# Nanobody mutations against the heat shock protein HspQ

The target is HspQ, a bacterial heat shock protein.

Target sequence: MSESKSKYKFAFGQQVHHKLFGYYGVIVAVDSCYKGEEQWYEIMARSRPPKEKPWYHVKKNDDIQTYVAERNLEVSPATNN

Starting nanobody: QVQLQESGGGTVQPGGSLKLSCSAAPEIFRRSSLMGWFRQAPGQEREFVAGIYWIGGSTYYADSVKGRFTISRDNAMNAVYLQMNSVKAEDTAVYYCAASRSDFSLTAPEYYNYWGQGTQVTVSS

Modelled complex:
Amino acid sequence: MSESKSKYKFAFGQQVHHKLFGYYGVIVAVDSCYKGEEQWYEIMARSRPPKEKPWYHVKKNDDIQTYVAERNLEVSPATNN
Amino acid sequence: QVQLQESGGGTVQPGGSLKLSCSAAPEIFRRSSLMGWFRQAPGQEREFVAGIYWIGGSTYYADSVKGRFTISRDNAMNAVYLQMNSVKAEDTAVYYCAASRSDFSLTAPEYYNYWGQGTQVTVSS
């Protein structure tokens, strides 16, 4: 089986879709694991996604940036960039 | 020219209530993934009080104000509010509104891109 598969599902510059909130965004930074505050996780990560999996900094509509667990993202059809 | 402007500060008795307002320039409000309130008493560092996230609208509070203060947001008015109830002498401080383009960090002042000039709250009998 595919043992050399990248840890990361998404890369810098890739357009993604947020499964829960339904917005589109572009990956602008990648963390190999959760790098935020514990209290942030308790408030924002209600689905308790794994901290040891990648977490992504996502730029929504070029204005807002969000911090999103890999489990909550999926591939978007295409980037306009 | 003013990007964030606090108002509503003043003197209030212990146990009383006060509501602070933060008016944001539309482009700042629209670009803010996180808005919050910080406070600073003389001789102390600026400390986090409360925050509200754009996505999902979740709120968070410092332990010292939890249950007494409520942060809220009014998208039509480009404003964020801090309702202060059951105030104590320890709440005396200059209160600052702040905004960040990212929701990555809640409590660290260095992650906030925009700051108001502050409004004084004084709790005295």
């Amino acid at each position: 089986m595919s043992e050399s598969k990248s840890k990361y599902k998404f890369a810098f510059g890739q357009q993604v879709h947020h499964k829960l909130f339904g917005y589109y965004g572009v990956i602008v930074a990648v963390d190999s694991c959760y790098k935020g505050e514990e209290q942030w996780y308790e408030i924002m990560a209600r689905s308790r996604p794994p901290k040891e999996k990648p977490w992504y900094h996502v730029k929504k509509n070029d204005d807002i940036q969000t911090y999103v667990a890999e489990r909550n993202l999926e591939v978007s059809p295409a980037t306009n960039n | 020219q003013v990007q964030l402007q606090e108002s509503g500060g003043g003197t209030v008795q212990p146990g009383g209530s006060l509501k602070l307002s933060c008016s944001a320039a539309p482009e700042i409000f629209r670009r803010s993934s996180l808005m919050g309130w910080f406070r600073q008493a003389p001789g102390q560092e600026r400390e986090f009080v409360a925050g509200i996230y754009w996505i999902g609208g979740s709120t968070y509070y410092a332990d010292s104000v939890k249950g007494r203060f409520t942060i809220s947001r009014d998208n039509a008015m480009n404003a964020v509010y801090l309702q202060m109830n059951s105030v104590k002498a320890e709440d005396t401080a200059v209160y600052y509104c702040a905004a960040s383009r990212s929701d990555f960090s809640l409590t660290a002042p260095e992650y906030y891109n925009y700051w108001g000039q502050g409004t004084q709250v004084t709790v005295s009998s």

The site spans the target's helical residues Q39, W40, I43 and M44, strand residues Y23, H57, K60 and D63 through Y67, and loop residues F21, K35, G36, R46 and D62. Numbering is sequential along each chain, without an antibody scheme.

All structures and effects here are computed predictions, not measurements. Each round mutates the nanobody and compares it with the incumbent, the best design so far.

## Round 1: S105Y

Q: The starting design has no reliable pose, so its contacts are unknown. What does S105Y do in CDR3?

A: Predicted binding is reduced. The tyrosine variant also lacks a reliable pose, leaving no contacts to explain why.

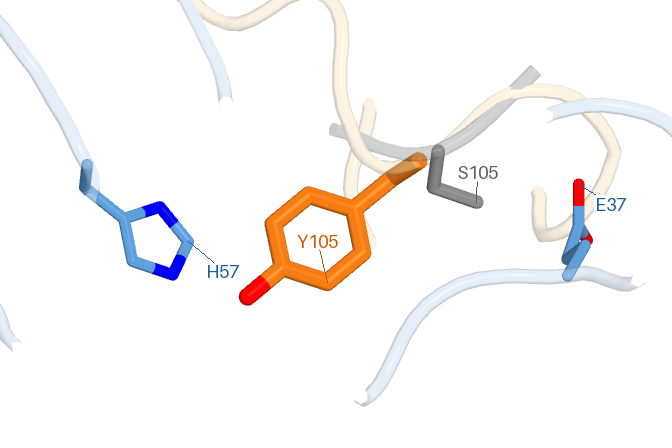
S105Y near target E37 and H57, with the old side chain gray, the new one orange and target residues blue. Each close-up shows one of several predicted models, with close polar atoms joined by dashes; the description keeps to bonds found in a majority of the models.

## Round 2: S33N/T107H

Q: Neither S33 in CDR1 nor T107 in CDR3 has known partners. How does S33N/T107H fare?

A: The modelled interface deteriorates. Placement remains uncertain, and the effects of these larger polar residues cannot be separated.

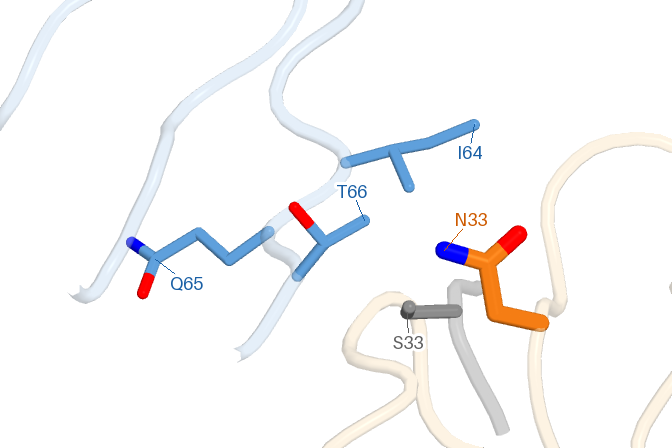
S33N near target I64, Q65 and T66.

## Round 3: G57S

Q: G57S adds a side chain to a CDR2 position with no established contacts. What follows?

A: Predicted binding is essentially unchanged, still without a dependable pose. The starting design stays.

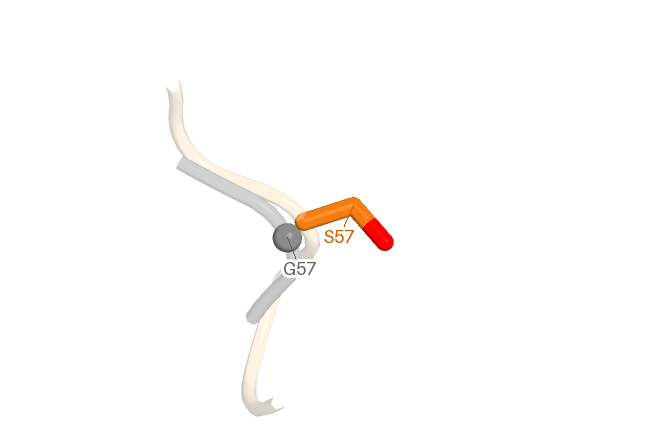
G57S, with no target residue close enough to draw.

## Round 4: S102V/D103E/S105R

Q: S102V/D103E/S105R adds branching, length and a positive charge to CDR3, whose contacts are still undefined. What is the effect?

A: Predicted binding is reduced. No clear pose emerges to suggest which mutation matters.

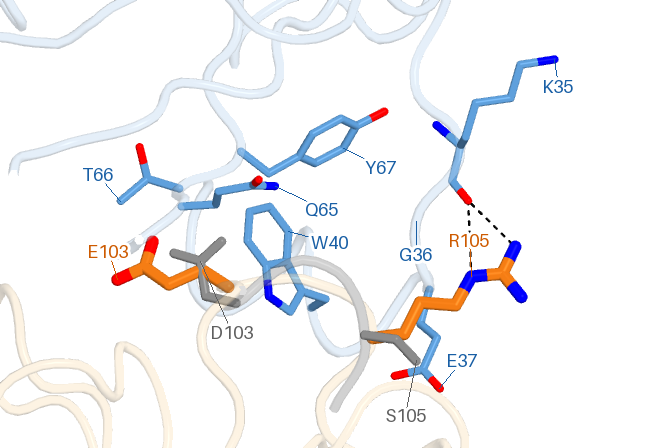
D103E/S105R near target K35, G36, E37, W40 and Q65 through Y67.

## Round 5: S33A

Q: S33A removes a hydroxyl from CDR1, where no partner is yet known. What happens?

A: The modelled interface improves, and S33A enters the incumbent. The nanobody now has a defined pose, with A33 against target I64. A small nonpolar side chain probably suits that hydrophobic neighbour better than a polar one.

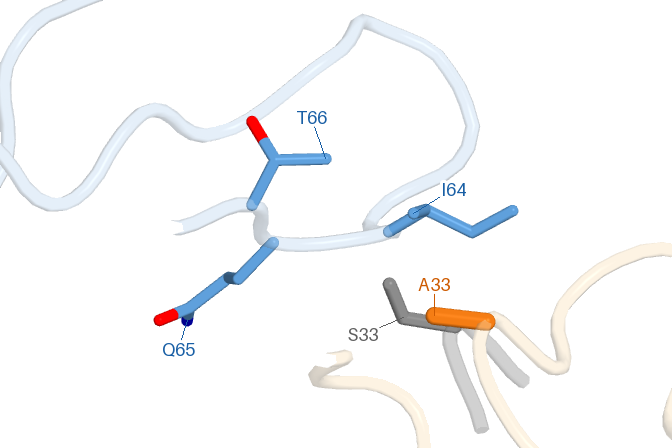
S33A near target I64, Q65 and T66.

## Round 6: R101D/F104S/T107N

Q: In CDR3, R101 forms a salt bridge with target D63 and pairs backbones with Q65. F104 lies against target K35, G36, H57 and Y67, its backbone hydrogen-bonding to W40, while T107 hydrogen-bonds to target E37. What does R101D/F104S/T107N do?

A: Predicted binding is sharply reduced, and the pose becomes uncertain. Placing an acid near target D63 and removing the phenyl ring are both plausible causes.

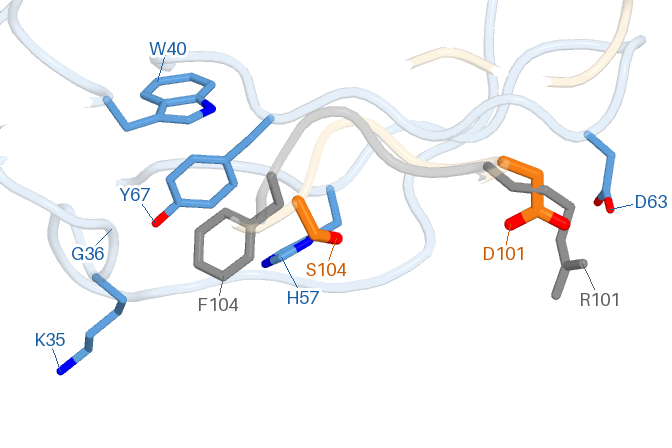
F104S/R101D laid onto the earlier design's pose, near target K35, G36, W40, H57, D63 and Y67.

## Round 7: S32T/L34Y/R101K

Q: In CDR1, S32 grazes target I64 and L34 has no consistent partner; R101 engages target D63 and Q65. How does S32T/L34Y/R101K compare?

A: The modelled interface deteriorates, losing its defined pose. Keeping a positive charge at 101 does not suffice here, though any of the mutations could be responsible.

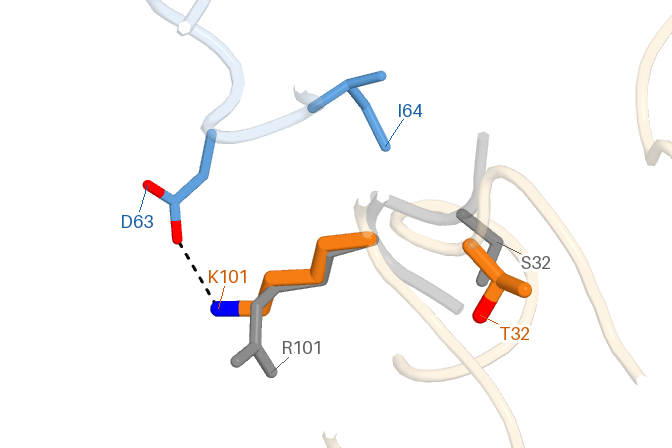
R101K/S32T near target D63 and I64.

## Round 8: D103S

Q: The backbone of D103 in CDR3 hydrogen-bonds to target W40 and Q65. The residue also rests on target T66, and its side chain hydrogen-bonds to the Y67 backbone. What comes of D103S?

A: Predicted binding is reduced, with no trustworthy pose. Serine is uncharged and probably too short to replace the carboxylate's bond to target Y67.

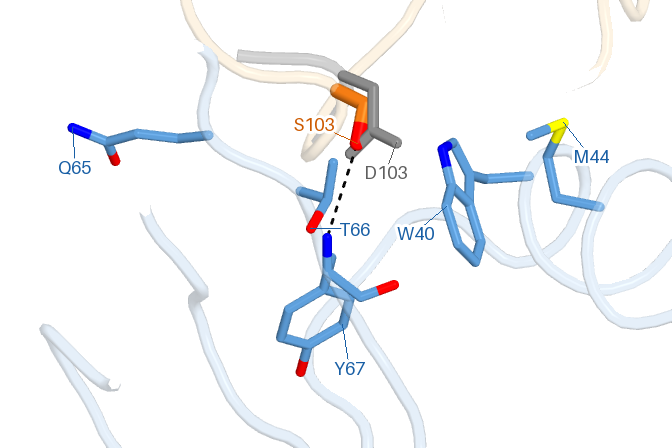
D103S near target W40, M44 and Q65 through Y67.

## Round 9: G57S/S58V

Q: In CDR2, G57 makes no lasting contact and S58 brushes target I43 and M44. What does G57S/S58V bring?

A: Predicted binding is improved, and both mutations are kept. S57 remains free, and V58 only brushes the same pair. Elsewhere, binder W54 gains packing on target Y23 and K60, and binder S105 hydrogen-bonds to E37. Binder I55 leaves target Y23, and binder Y60 leaves Q39. A shift of the loop may explain the gain; G57S was neutral earlier, but in a different background.

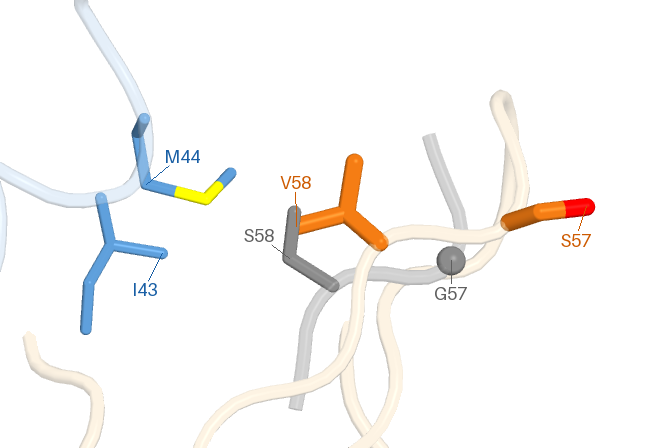
S58V/G57S near target I43 and M44.

## Round 10: A33Y/F104D/S105R

Q: A33 lightly touches target I64 and Q65, F104 packs against target K35, G36, H57 and Y67, and S105 bonds to target E37. What results from A33Y/F104D/S105R?

A: The modelled interface deteriorates severely, and no reliable pose remains. Crowding at 33 or a charge replacing the ring at 104 could contribute, but neither is isolated.

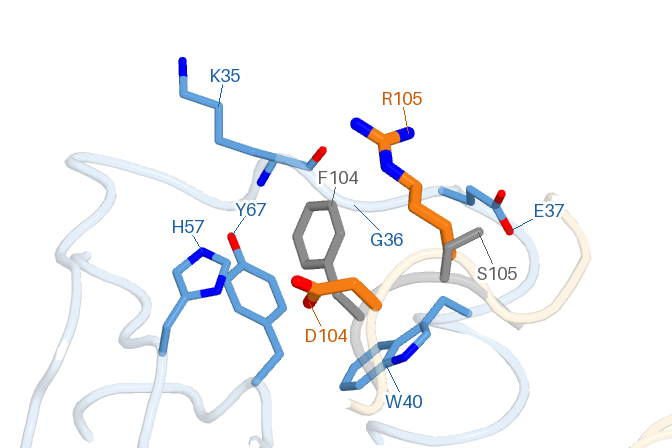
F104D/S105R laid onto the earlier design's pose, near target K35, G36, E37, W40, H57 and Y67.

## Round 11: S32T

Q: S32 just reaches target I64. What does the extra methyl of S32T do?

A: Predicted binding is reduced. T32 touches target I64 just as lightly, while binder L106 loses its packing on target W40. The branched side chain may disturb the neighbouring loops.

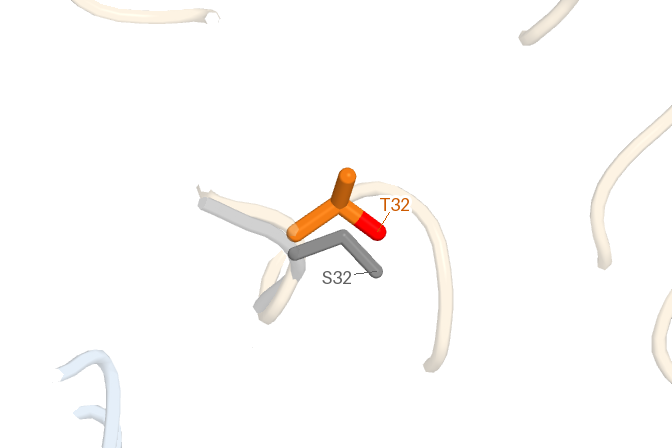
S32T, with no target residue close enough to draw.

## Round 12: R31N/F104V

Q: R31 in CDR1 packs and forms a salt bridge with target D63, while F104 covers target K35, G36, H57 and Y67. How does R31N/F104V fare?

A: Predicted binding is greatly reduced, and placement becomes unreliable. Asparagine cannot form the salt bridge, and valine, although hydrophobic, probably cannot span the ring's patch.

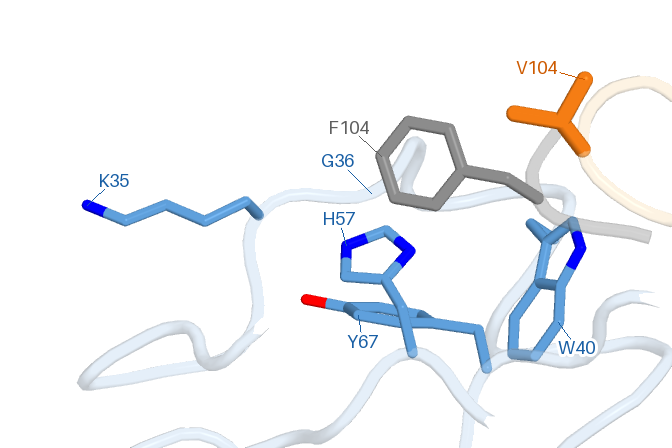
F104V near target K35, G36, W40, H57 and Y67.

## Round 13: A108S

Q: A108 in CDR3 skims target E37. What is the effect of adding a hydroxyl with A108S?

A: The modelled interface deteriorates. S108 skims the same residue without gaining a hydrogen bond, so the contacts offer no clear explanation.

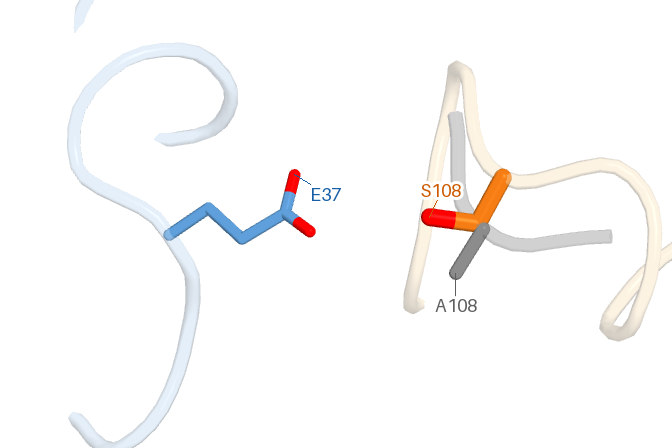
A108S near target E37.

## Round 14: R31N

Q: R31 still packs and pairs its charge with target D63. What does R31N do alone?

A: Predicted binding is reduced. N31 retains the packing but makes a neutral hydrogen bond to target D63, presumably a weaker link. The pose survives, suggesting that F104V deepened the loss in round 12.

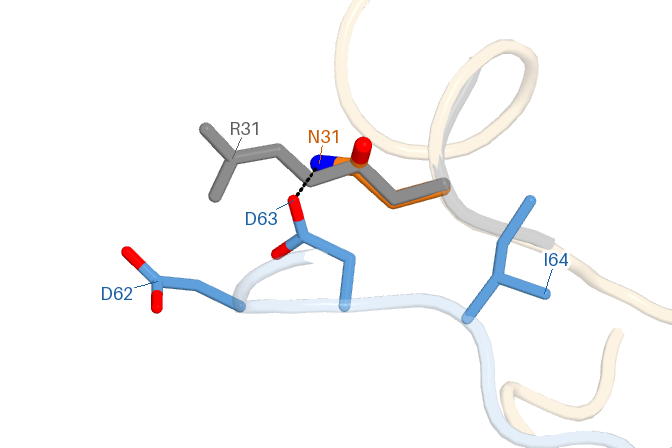
R31N near target D62, D63 and I64.

## Round 15: W54L

Q: W54 in CDR2 rests against target Y23, K60 and I64. What follows from W54L?

A: The modelled interface improves, making this the incumbent. L54 has no persistent contact, but binder F104 regains its backbone hydrogen bond to target W40, and binder L106 packs against M44. Removing the bulky indole may let CDR3 seat better.

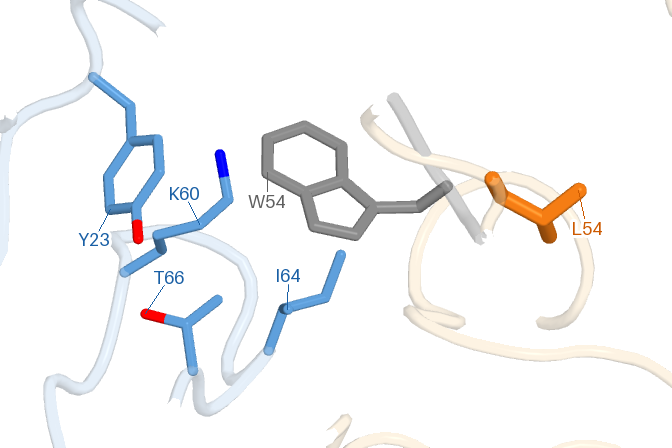
W54L near target Y23, K60, I64 and T66.

## Round 16: F104R/L106T

Q: F104 contacts target K35, G36, H57 and Y67 and bonds to W40, while L106 nestles against target W40, I43 and M44. What does F104R/L106T do?

A: Predicted binding is heavily reduced. R104 keeps target W40, H57 and Y67 but loses K35 and G36, and T106 merely grazes W40 and I43. Binder V58 gains packing on target M44, which apparently cannot offset the loss of two hydrophobic side chains.

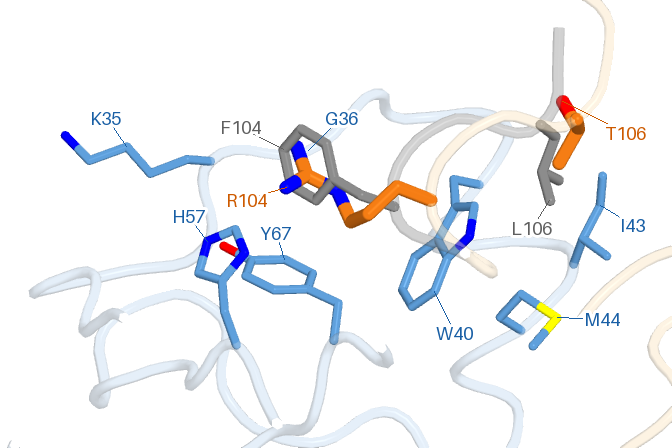
F104R/L106T near target K35, G36, W40, I43, M44, H57 and Y67.

## Round 17: Y53W/Y60F/R101Y

Q: In CDR2, Y53 lies on target M44 and Y60 on target I43. R101 now only pairs backbones with target Q65. How does Y53W/Y60F/R101Y compare?

A: Predicted binding is improved, and all three mutations carry forward. W53 reaches target F21 as well as M44, F60 stays on I43, and Y101 adds packing on Q65 to its backbone bond. Binder R30 and R31 also settle against target D62, with R30 forming a salt bridge. Broader aromatic contact may help, but no single mutation can be credited.

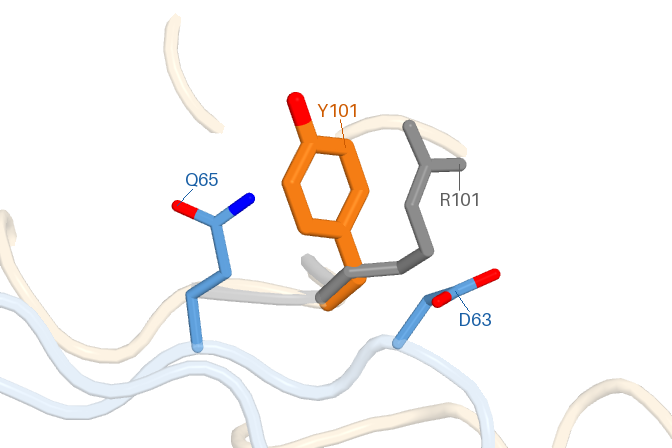
R101Y near target D63 and Q65.

## Round 18: S102P/S105P

Q: S102 has a glancing contact with target Q65, and S105 with target W40. What happens with S102P/S105P?

A: The modelled interface deteriorates drastically, leaving no dependable pose. Prolines restrict the backbone and may distort the stretch that presents binder D103 and F104.

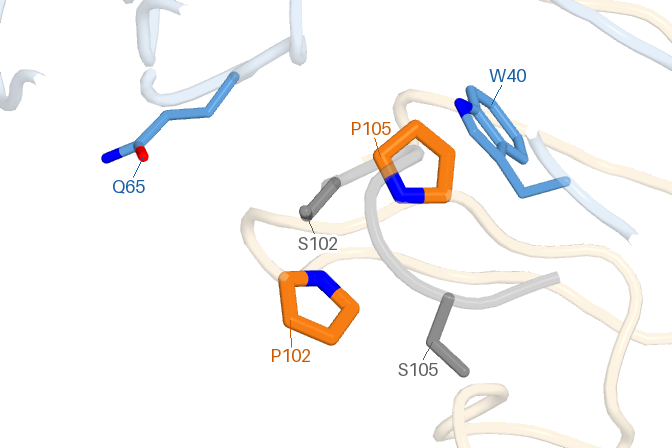
S102P/S105P near target W40 and Q65.

## Round 19: D103E

Q: D103 hydrogen-bonds with target W40, Q65 and Y67 and leans on T66. What does lengthening it with D103E do?

A: Predicted binding is strongly reduced. E103 keeps the contacts with target Q65, T66 and Y67, but packing replaces the hydrogen bond to W40. Binder R30 and R31 also lose target D62. The extra methylene probably displaces the nanobody; together with D103S, this suggests that aspartate's length matters.

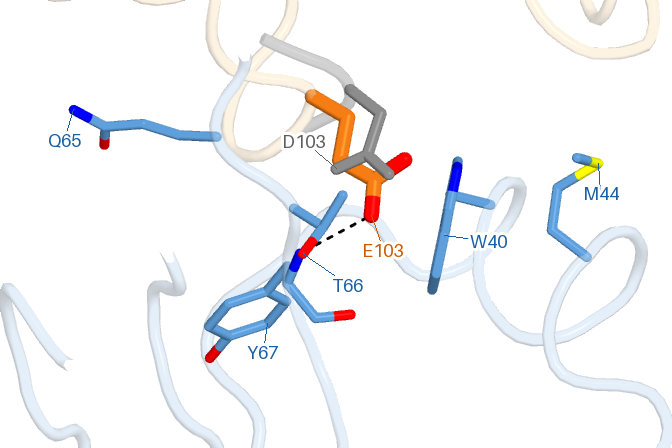
D103E near target W40, M44 and Q65 through Y67.

## The best design

The round 17 incumbent is best overall, carrying S33A/Y53W/W54L/G57S/S58V/Y60F/R101Y. Its modelled interface is confident and greatly improved over the start.

Final sequence: QVQLQESGGGTVQPGGSLKLSCSAAPEIFRRSALMGWFRQAPGQEREFVAGIWLIGSVTFYADSVKGRFTISRDNAMNAVYLQMNSVKAEDTAVYYCAASYSDFSLTAPEYYNYWGQGTQVTVSS

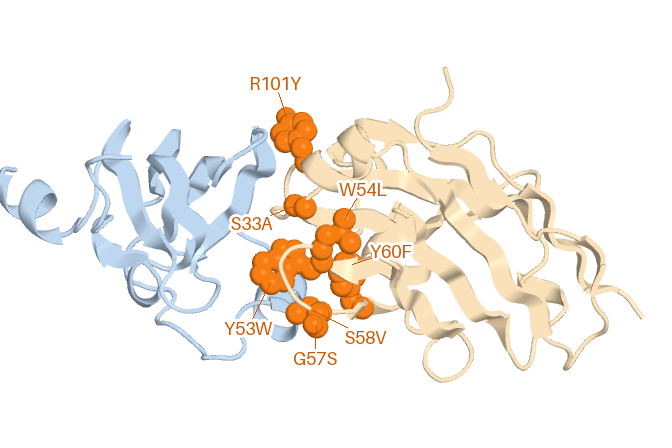
The final complex, with the target pale blue, the binder pale orange and side chains that differ from the start as orange spheres.

## What HspQ wants from a binder

The predictions favor a CDR3 that pairs its backbone with target Q65 through positions 101 and 103. They favor aspartate at 103 for the target's Y67 backbone, phenylalanine at 104 for K35, G36, H57 and Y67, and leucine at 106 for W40, I43 and M44.

Around this core, the preferred design puts hydrophobic W53 on target F21 and M44, I55 on target Y23 and K60, F60 on target I43, and Y101 on target Q65. Arginines at binder 30 and 31 meet the acidic target D62. Alanine is favored over serine at 33, and leucine over tryptophan at 54.

The predictions disfavor serine or glutamate at 103, threonine at 32, asparagine at 31 and serine at 108. Replacing F104 or L106, or putting prolines at 102 and 105, also looks costly, though that evidence comes only from combined mutations.